# Fitting a minibinder to the ferredoxin subunit of naphthalene 1,2-dioxygenase

This site on the ferredoxin subunit of naphthalene 1,2-dioxygenase posed a mixed chemical problem. Exposed hydrophobic side chains lay among carboxylates, and covering the former risked stripping water from the latter. Every structure and binding outcome described here was predicted from models of the target with its binder, and none was measured.

Target sequence: MSVETNAKIHWIAACAPNDIDEEDVMRFDHEGASYAVYRIADGYYASDGWCTHEQAHLADGFVVNREIECPLHQGRFDIPSGKAMSAPVCVHLKTYPVRVENGEVLLGLPVQEAS

Starting binder, 94 residues: GLWLHIIIKRDGTVYVEDSRGNEYEVKLSPRLAQRLIRVFLETDQPDKAAQAFQKWLMRKFGLDLSHVEGKEIEKITITELDDGAAVVDVVFHQ

The binder faced the site mainly with two helices. Each mutant was built from and compared with the current lead, initially the starting design.

## The two contact helices

R35V and V39D altered helix 1, where Arg35 had formed a salt bridge with target Asp24 and hydrogen bonds to the backbone of target Val25 and Ala59, and Val39 had rested against target Asp60. The pair was predicted to be damaging. No reliable binding geometry emerged, but lost polar bonds and repulsion between aspartates were both plausible causes.

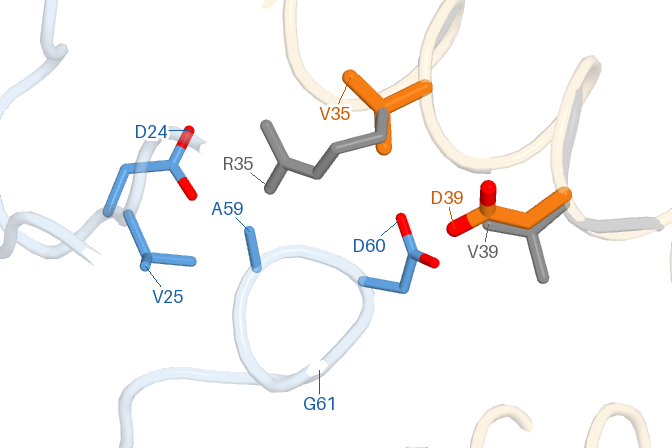
R35V and V39D overlaid on the earlier pose near target Asp24, Val25, Ala59 and Asp60, with old side chains gray, new ones orange and target residues blue. Throughout, dashed lines are the polar contacts of just the one model drawn; the discussion ignores those that don't recur across predictions.

L32D replaced a helix 1 leucine that had grazed target Asp24, and W56L a helix 2 tryptophan that had lain against target Phe62. This mutant came out behind in the prediction. Its placement was uncertain, so charge repulsion and reduced hydrophobic cover remained conjectures.

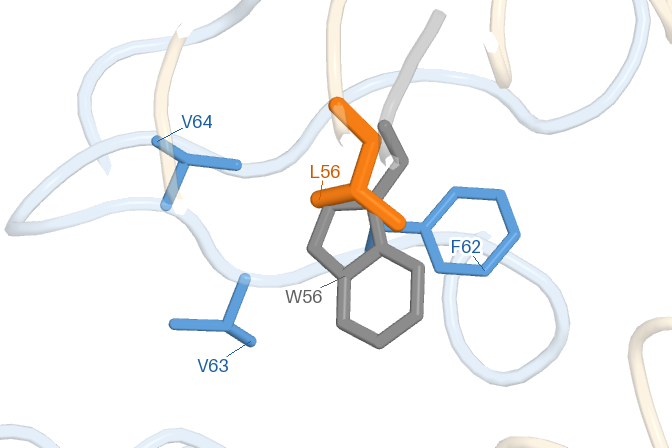
W56L beside target Phe62, Val63 and Val64.

A49G and A52G removed two methyl groups from helix 2, where Ala49 had brushed target Pro71 and Leu72, and Ala52 had sat against that proline. The replacements were predicted to be tolerated, without earning a place in the lead. Gly49 made no lasting contact, Gly52 only faint ones, and binder Lys48 and Lys55 lost contact with target Glu54 and Gln74, respectively. Those interactions apparently contributed little.

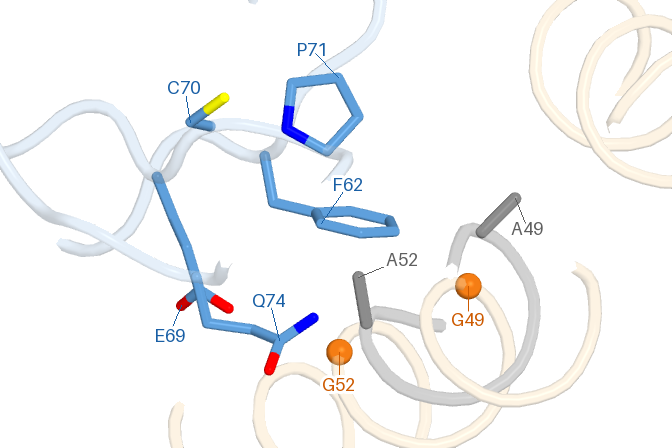
A49G and A52G near target Phe62, Glu69, Pro71 and Gln74.

R31T shortened a helix 1 arginine that had contacted target Asp19 and paired with target Asp21, while A52L enlarged the alanine facing target Pro71. Together they were expected to reduce affinity. The binder could not be placed with confidence; a missing salt bridge or crowding at the proline might have been responsible.

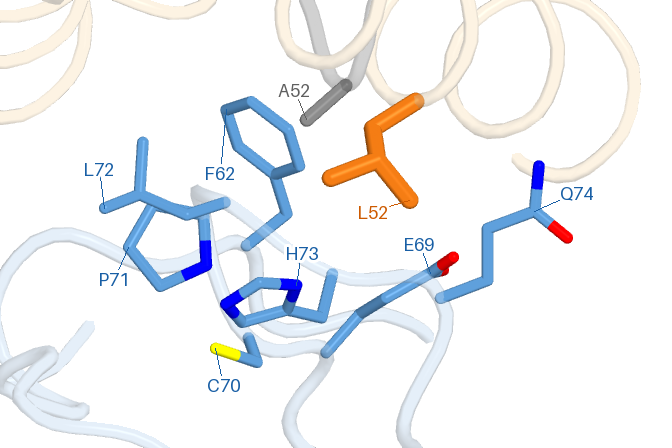
A52L facing target Phe62 and the stretch from Glu69 to Gln74.

## Helix 2 and the surface around target Phe62

A49F and K55R replaced the alanine at the edge of target Pro71 and Leu72 and the lysine lying against target Gln74. They were predicted to stabilize the complex greatly, and this mutant became the current lead. Binder Phe49 nestled against target Phe62 and Pro71. Binder Arg55 kept the Gln74 contact, adding a salt bridge to target Glu69 and a hydrogen bond to the backbone of target His73. Binder Ala52 and Arg59 also reached target Phe62 and Val64, respectively. Better hydrophobic burial and the guanidinium's extra bonds could both have helped, although their shares were inseparable.

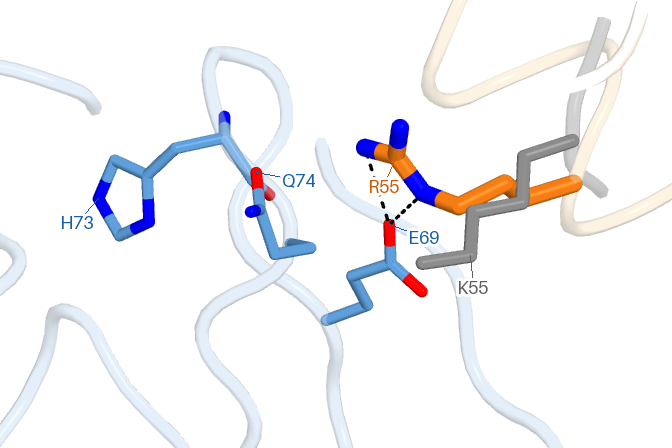
K55R with target Glu69, His73 and Gln74.

F53A and W56V trimmed two helix 2 aromatics that had touched target Phe62, the tryptophan also bonding to the backbone of target Val63. The change was predicted to be harmful. Val56 still met the target ring, but Ala53 hardly reached it. A new hydrogen bond from binder Lys60 to the target Val63 backbone seemingly could not offset the thinner packing.

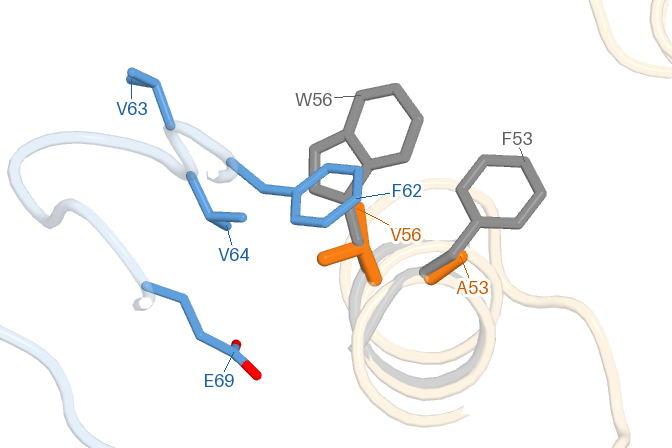
F53A and W56V around target Phe62, Val63 and Val64.

S29T changed a loop serine that had hydrogen-bonded to target Asp21, and W56Y exchanged the tryptophan at target Phe62 and Val63. The mutant came out ahead in the prediction, so both replacements joined the current lead. Thr29 retained the hydrogen bond and added packing against the aspartate. Tyr56 gave up the backbone bond but spanned target Phe62 and Val64, while binder Arg55 settled against target Glu69. A closer fit at either replaced position could have explained the gain.

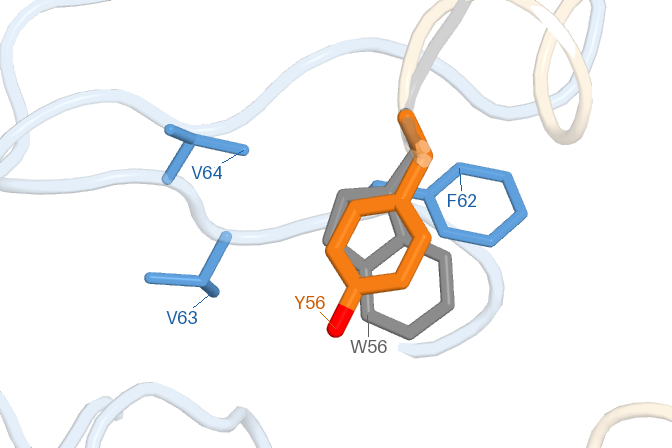
W56Y alongside target Phe62, Val63 and Val64.

## The acidic rim and the hydrophobic center

R31M removed the charge from an arginine touching target Asp19 and Asp21. R59E reversed that of a helix 2 arginine that had contacted target Val64 and paired with target Glu69, close to target Arg76. The combination was predicted to destabilize the complex. Met31 preserved the packing without the salt bridge, Glu59 switched its ionic partner to target Arg76, and binder Arg35 shifted its backbone bonding from target Val25 to Asp60 and Gly61. The new ion pair probably failed to repay those lost.

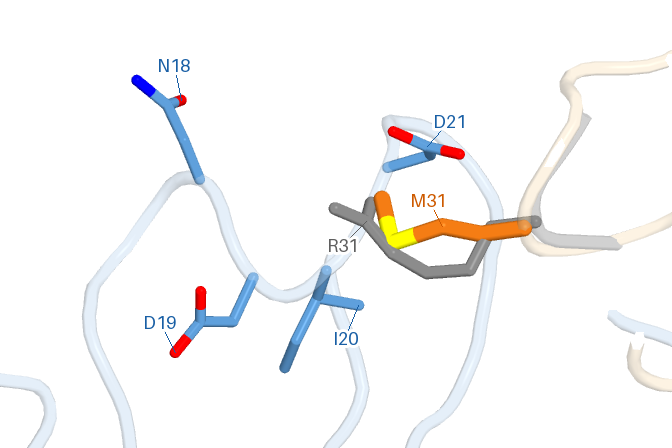
R31M next to target Asp19 and Asp21.

F49D and Y56H put more polar groups where binder rings had covered target Phe62, Pro71 and Val64. They were expected to reduce affinity sharply. Asp49 found no stable partner, His56 kept only target Phe62, and binder Val39 left target Asp60. Uncovering the hydrophobic patch and bringing a carboxylate toward an acidic surface were the likely costs.

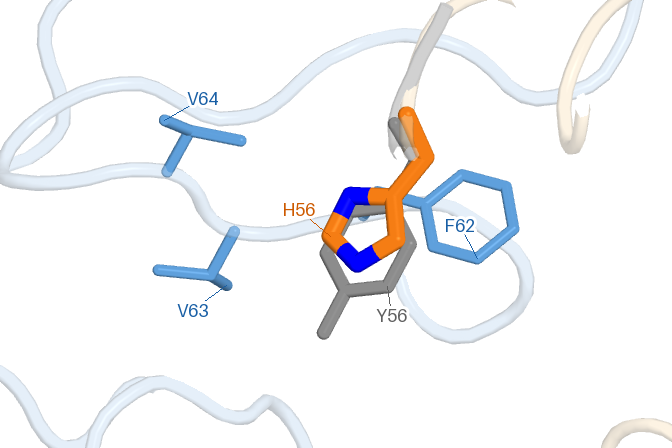
Y56H near target Phe62, Val63 and Val64.

R35K replaced the arginine bonded to target Asp24, Val25 and Ala59, while F49Y added a hydroxyl to the ring on target Phe62 and Pro71. Both together were predicted to be harmless, and the current lead stayed unchanged. Lys35 reproduced the arginine's interactions, and Tyr49 kept its packing while bonding to the backbone of target Asp60. A long cation and an aromatic ring appeared sufficient, with no evident benefit from the added bond.

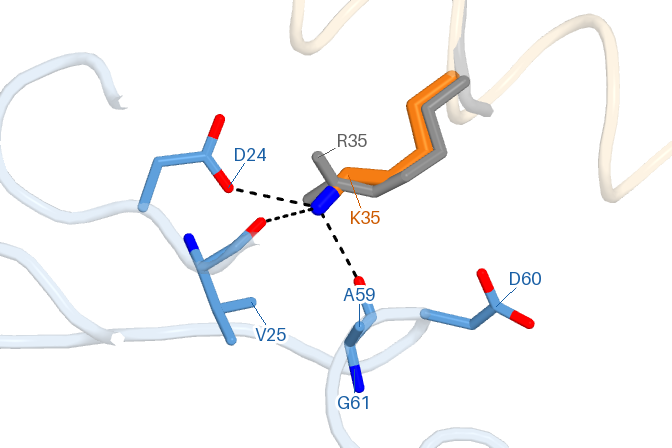
R35K among target Asp24, Val25 and Ala59.

R31S and F49L shrank the arginine at target Asp19 and Asp21 and the phenylalanine bridging target Phe62 and Pro71. The prediction put this mutant behind. Ser31 only skimmed target Asp21 and Asp24, and Leu49 held target Phe62 alone. Shorter reach, lost charge or both may have accounted for the decline.

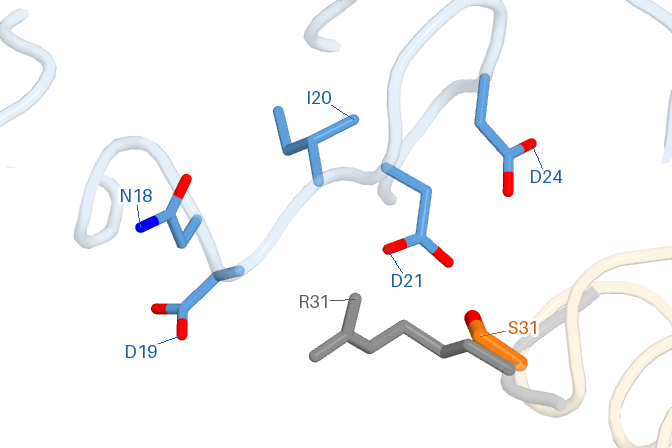
R31S near target Asp19, Asp21 and Asp24.

## The binder's periphery and its helical face

L63V and H93K changed binder loop residues that had made no persistent contact with the target. The pair was predicted to be tolerated but was not carried forward. Neither new side chain engaged the target, which presumably explained the level result.

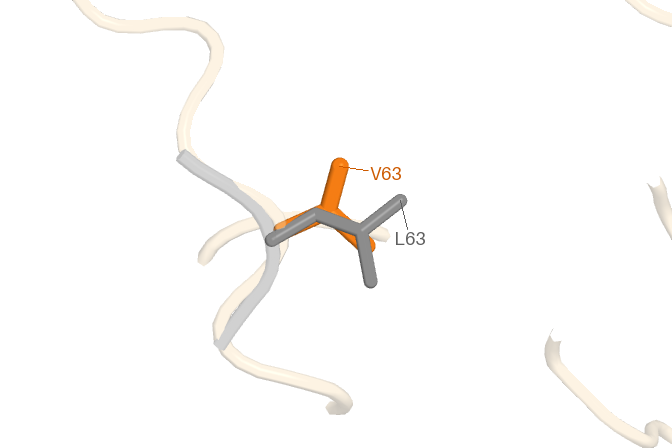
L63V in a binder loop, with no target residue close enough to show.

L32Y enlarged the helix 1 leucine bordering target Asp24, and R35H replaced the arginine linking that aspartate with the backbone of target Val25 and Ala59. This was predicted to be severely damaging. Tyr32 leaned on target Asp24 and bonded to the backbone of target Gly61, while His35 hydrogen-bonded to target Ala59 and Asp60. The salt bridge was gone, suggesting that a shorter, mostly neutral histidine could not stand in as lysine had, although the bulky tyrosine might also have interfered.

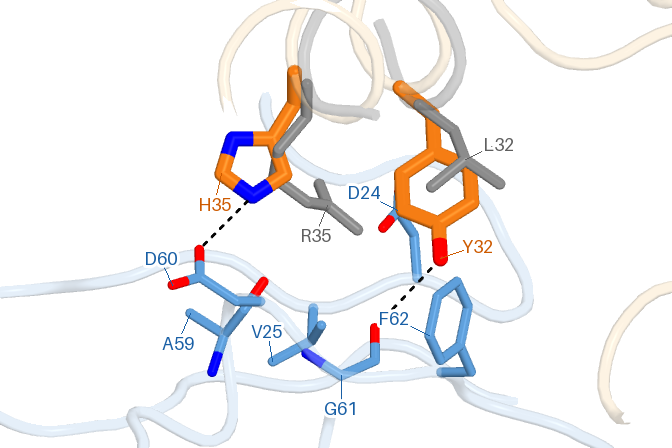
L32Y and R35H with target Asp24, Val25, Ala59, Asp60 and Gly61.

R31D and R35L replaced the helix 1 arginines paired with target Asp21 and Asp24. The mutant came out far behind in the prediction. No dependable complex was obtained, plausibly because the helix now presented a negative charge to acidic residues that it had previously complemented.

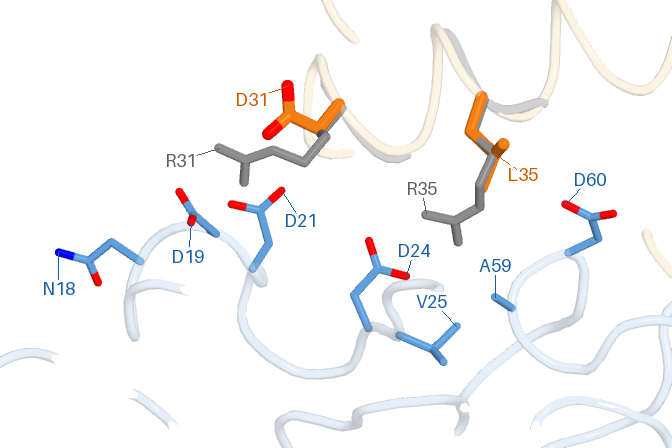
R31D and R35L overlaid on the earlier pose near target Asp19, Asp21 and Asp24.

Y15F, in strand 2, and M58E, in helix 2, altered binder residues with no regular target partner. Their predicted effect was neutral, and the current lead was retained. Phe15 and Glu58 likewise stayed out of contact, so an added acid seemed acceptable away from the binding face.

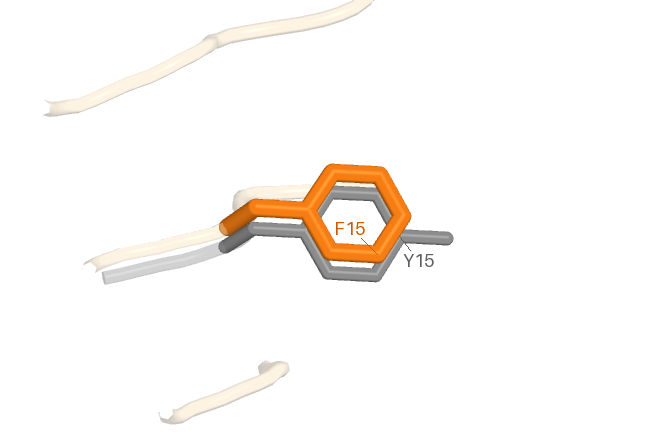
Y15F in binder strand 2, with no target residue near enough to draw.

F49L and A52W redistributed bulk between two helix 2 residues that had each touched target Phe62 and Pro71. They were predicted to destabilize the complex strongly. Leu49 kept only the proline, while Trp52 spread along the target from Glu69 to Gln74. Binder Phe53, Arg31 and Arg55 lost their packing against target Phe62, Asp19 and Glu69, respectively. Despite its broad contact, the indole may have wedged the surfaces apart, compounding the loss of the binder's ring at position 49.

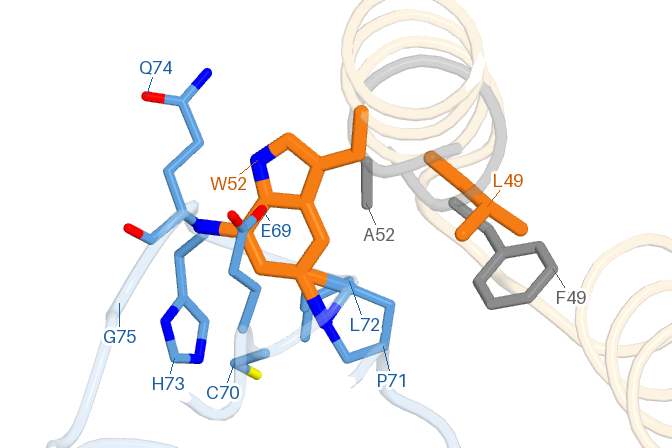
F49L and A52W along the target stretch from Glu69 to Gly75.

## The assembled interface

The best design carried S29T, A49F, K55R and W56Y, and came out far ahead of the start in the prediction, with a confidently modeled interface.

Final binder: GLWLHIIIKRDGTVYVEDSRGNEYEVKLTPRLAQRLIRVFLETDQPDKFAQAFQRYLMRKFGLDLSHVEGKEIEKITITELDDGAAVVDVVFHQ

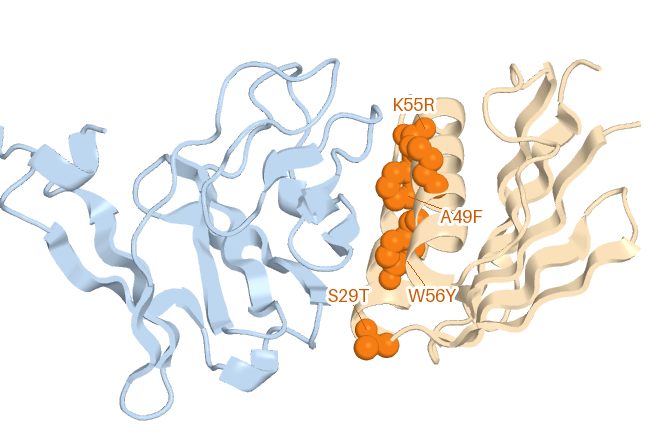
The final complex, with the target pale blue, the binder pale orange and side chains differing from the start as orange spheres.

The predictions favored a hydrophobic center flanked by positive charge, though paired replacements left each position's role an inference. Target Phe62, Val64 and Pro71 were best covered by binder aromatics: phenylalanine or tyrosine at 49, phenylalanine at 53 and tyrosine at 56, with a small residue at 52. Around them, the preferred binder offered Thr29 and Arg31 to target Asp21, arginine or lysine at 35 to target Asp24 and nearby backbone, and Arg55 and Arg59 to target Glu69. The predictions disfavored neutralizing or reversing the charges at binder positions 31, 35 and 59, adding acids to the contact face, trading the central rings for small or charged side chains, and placing bulk at position 52.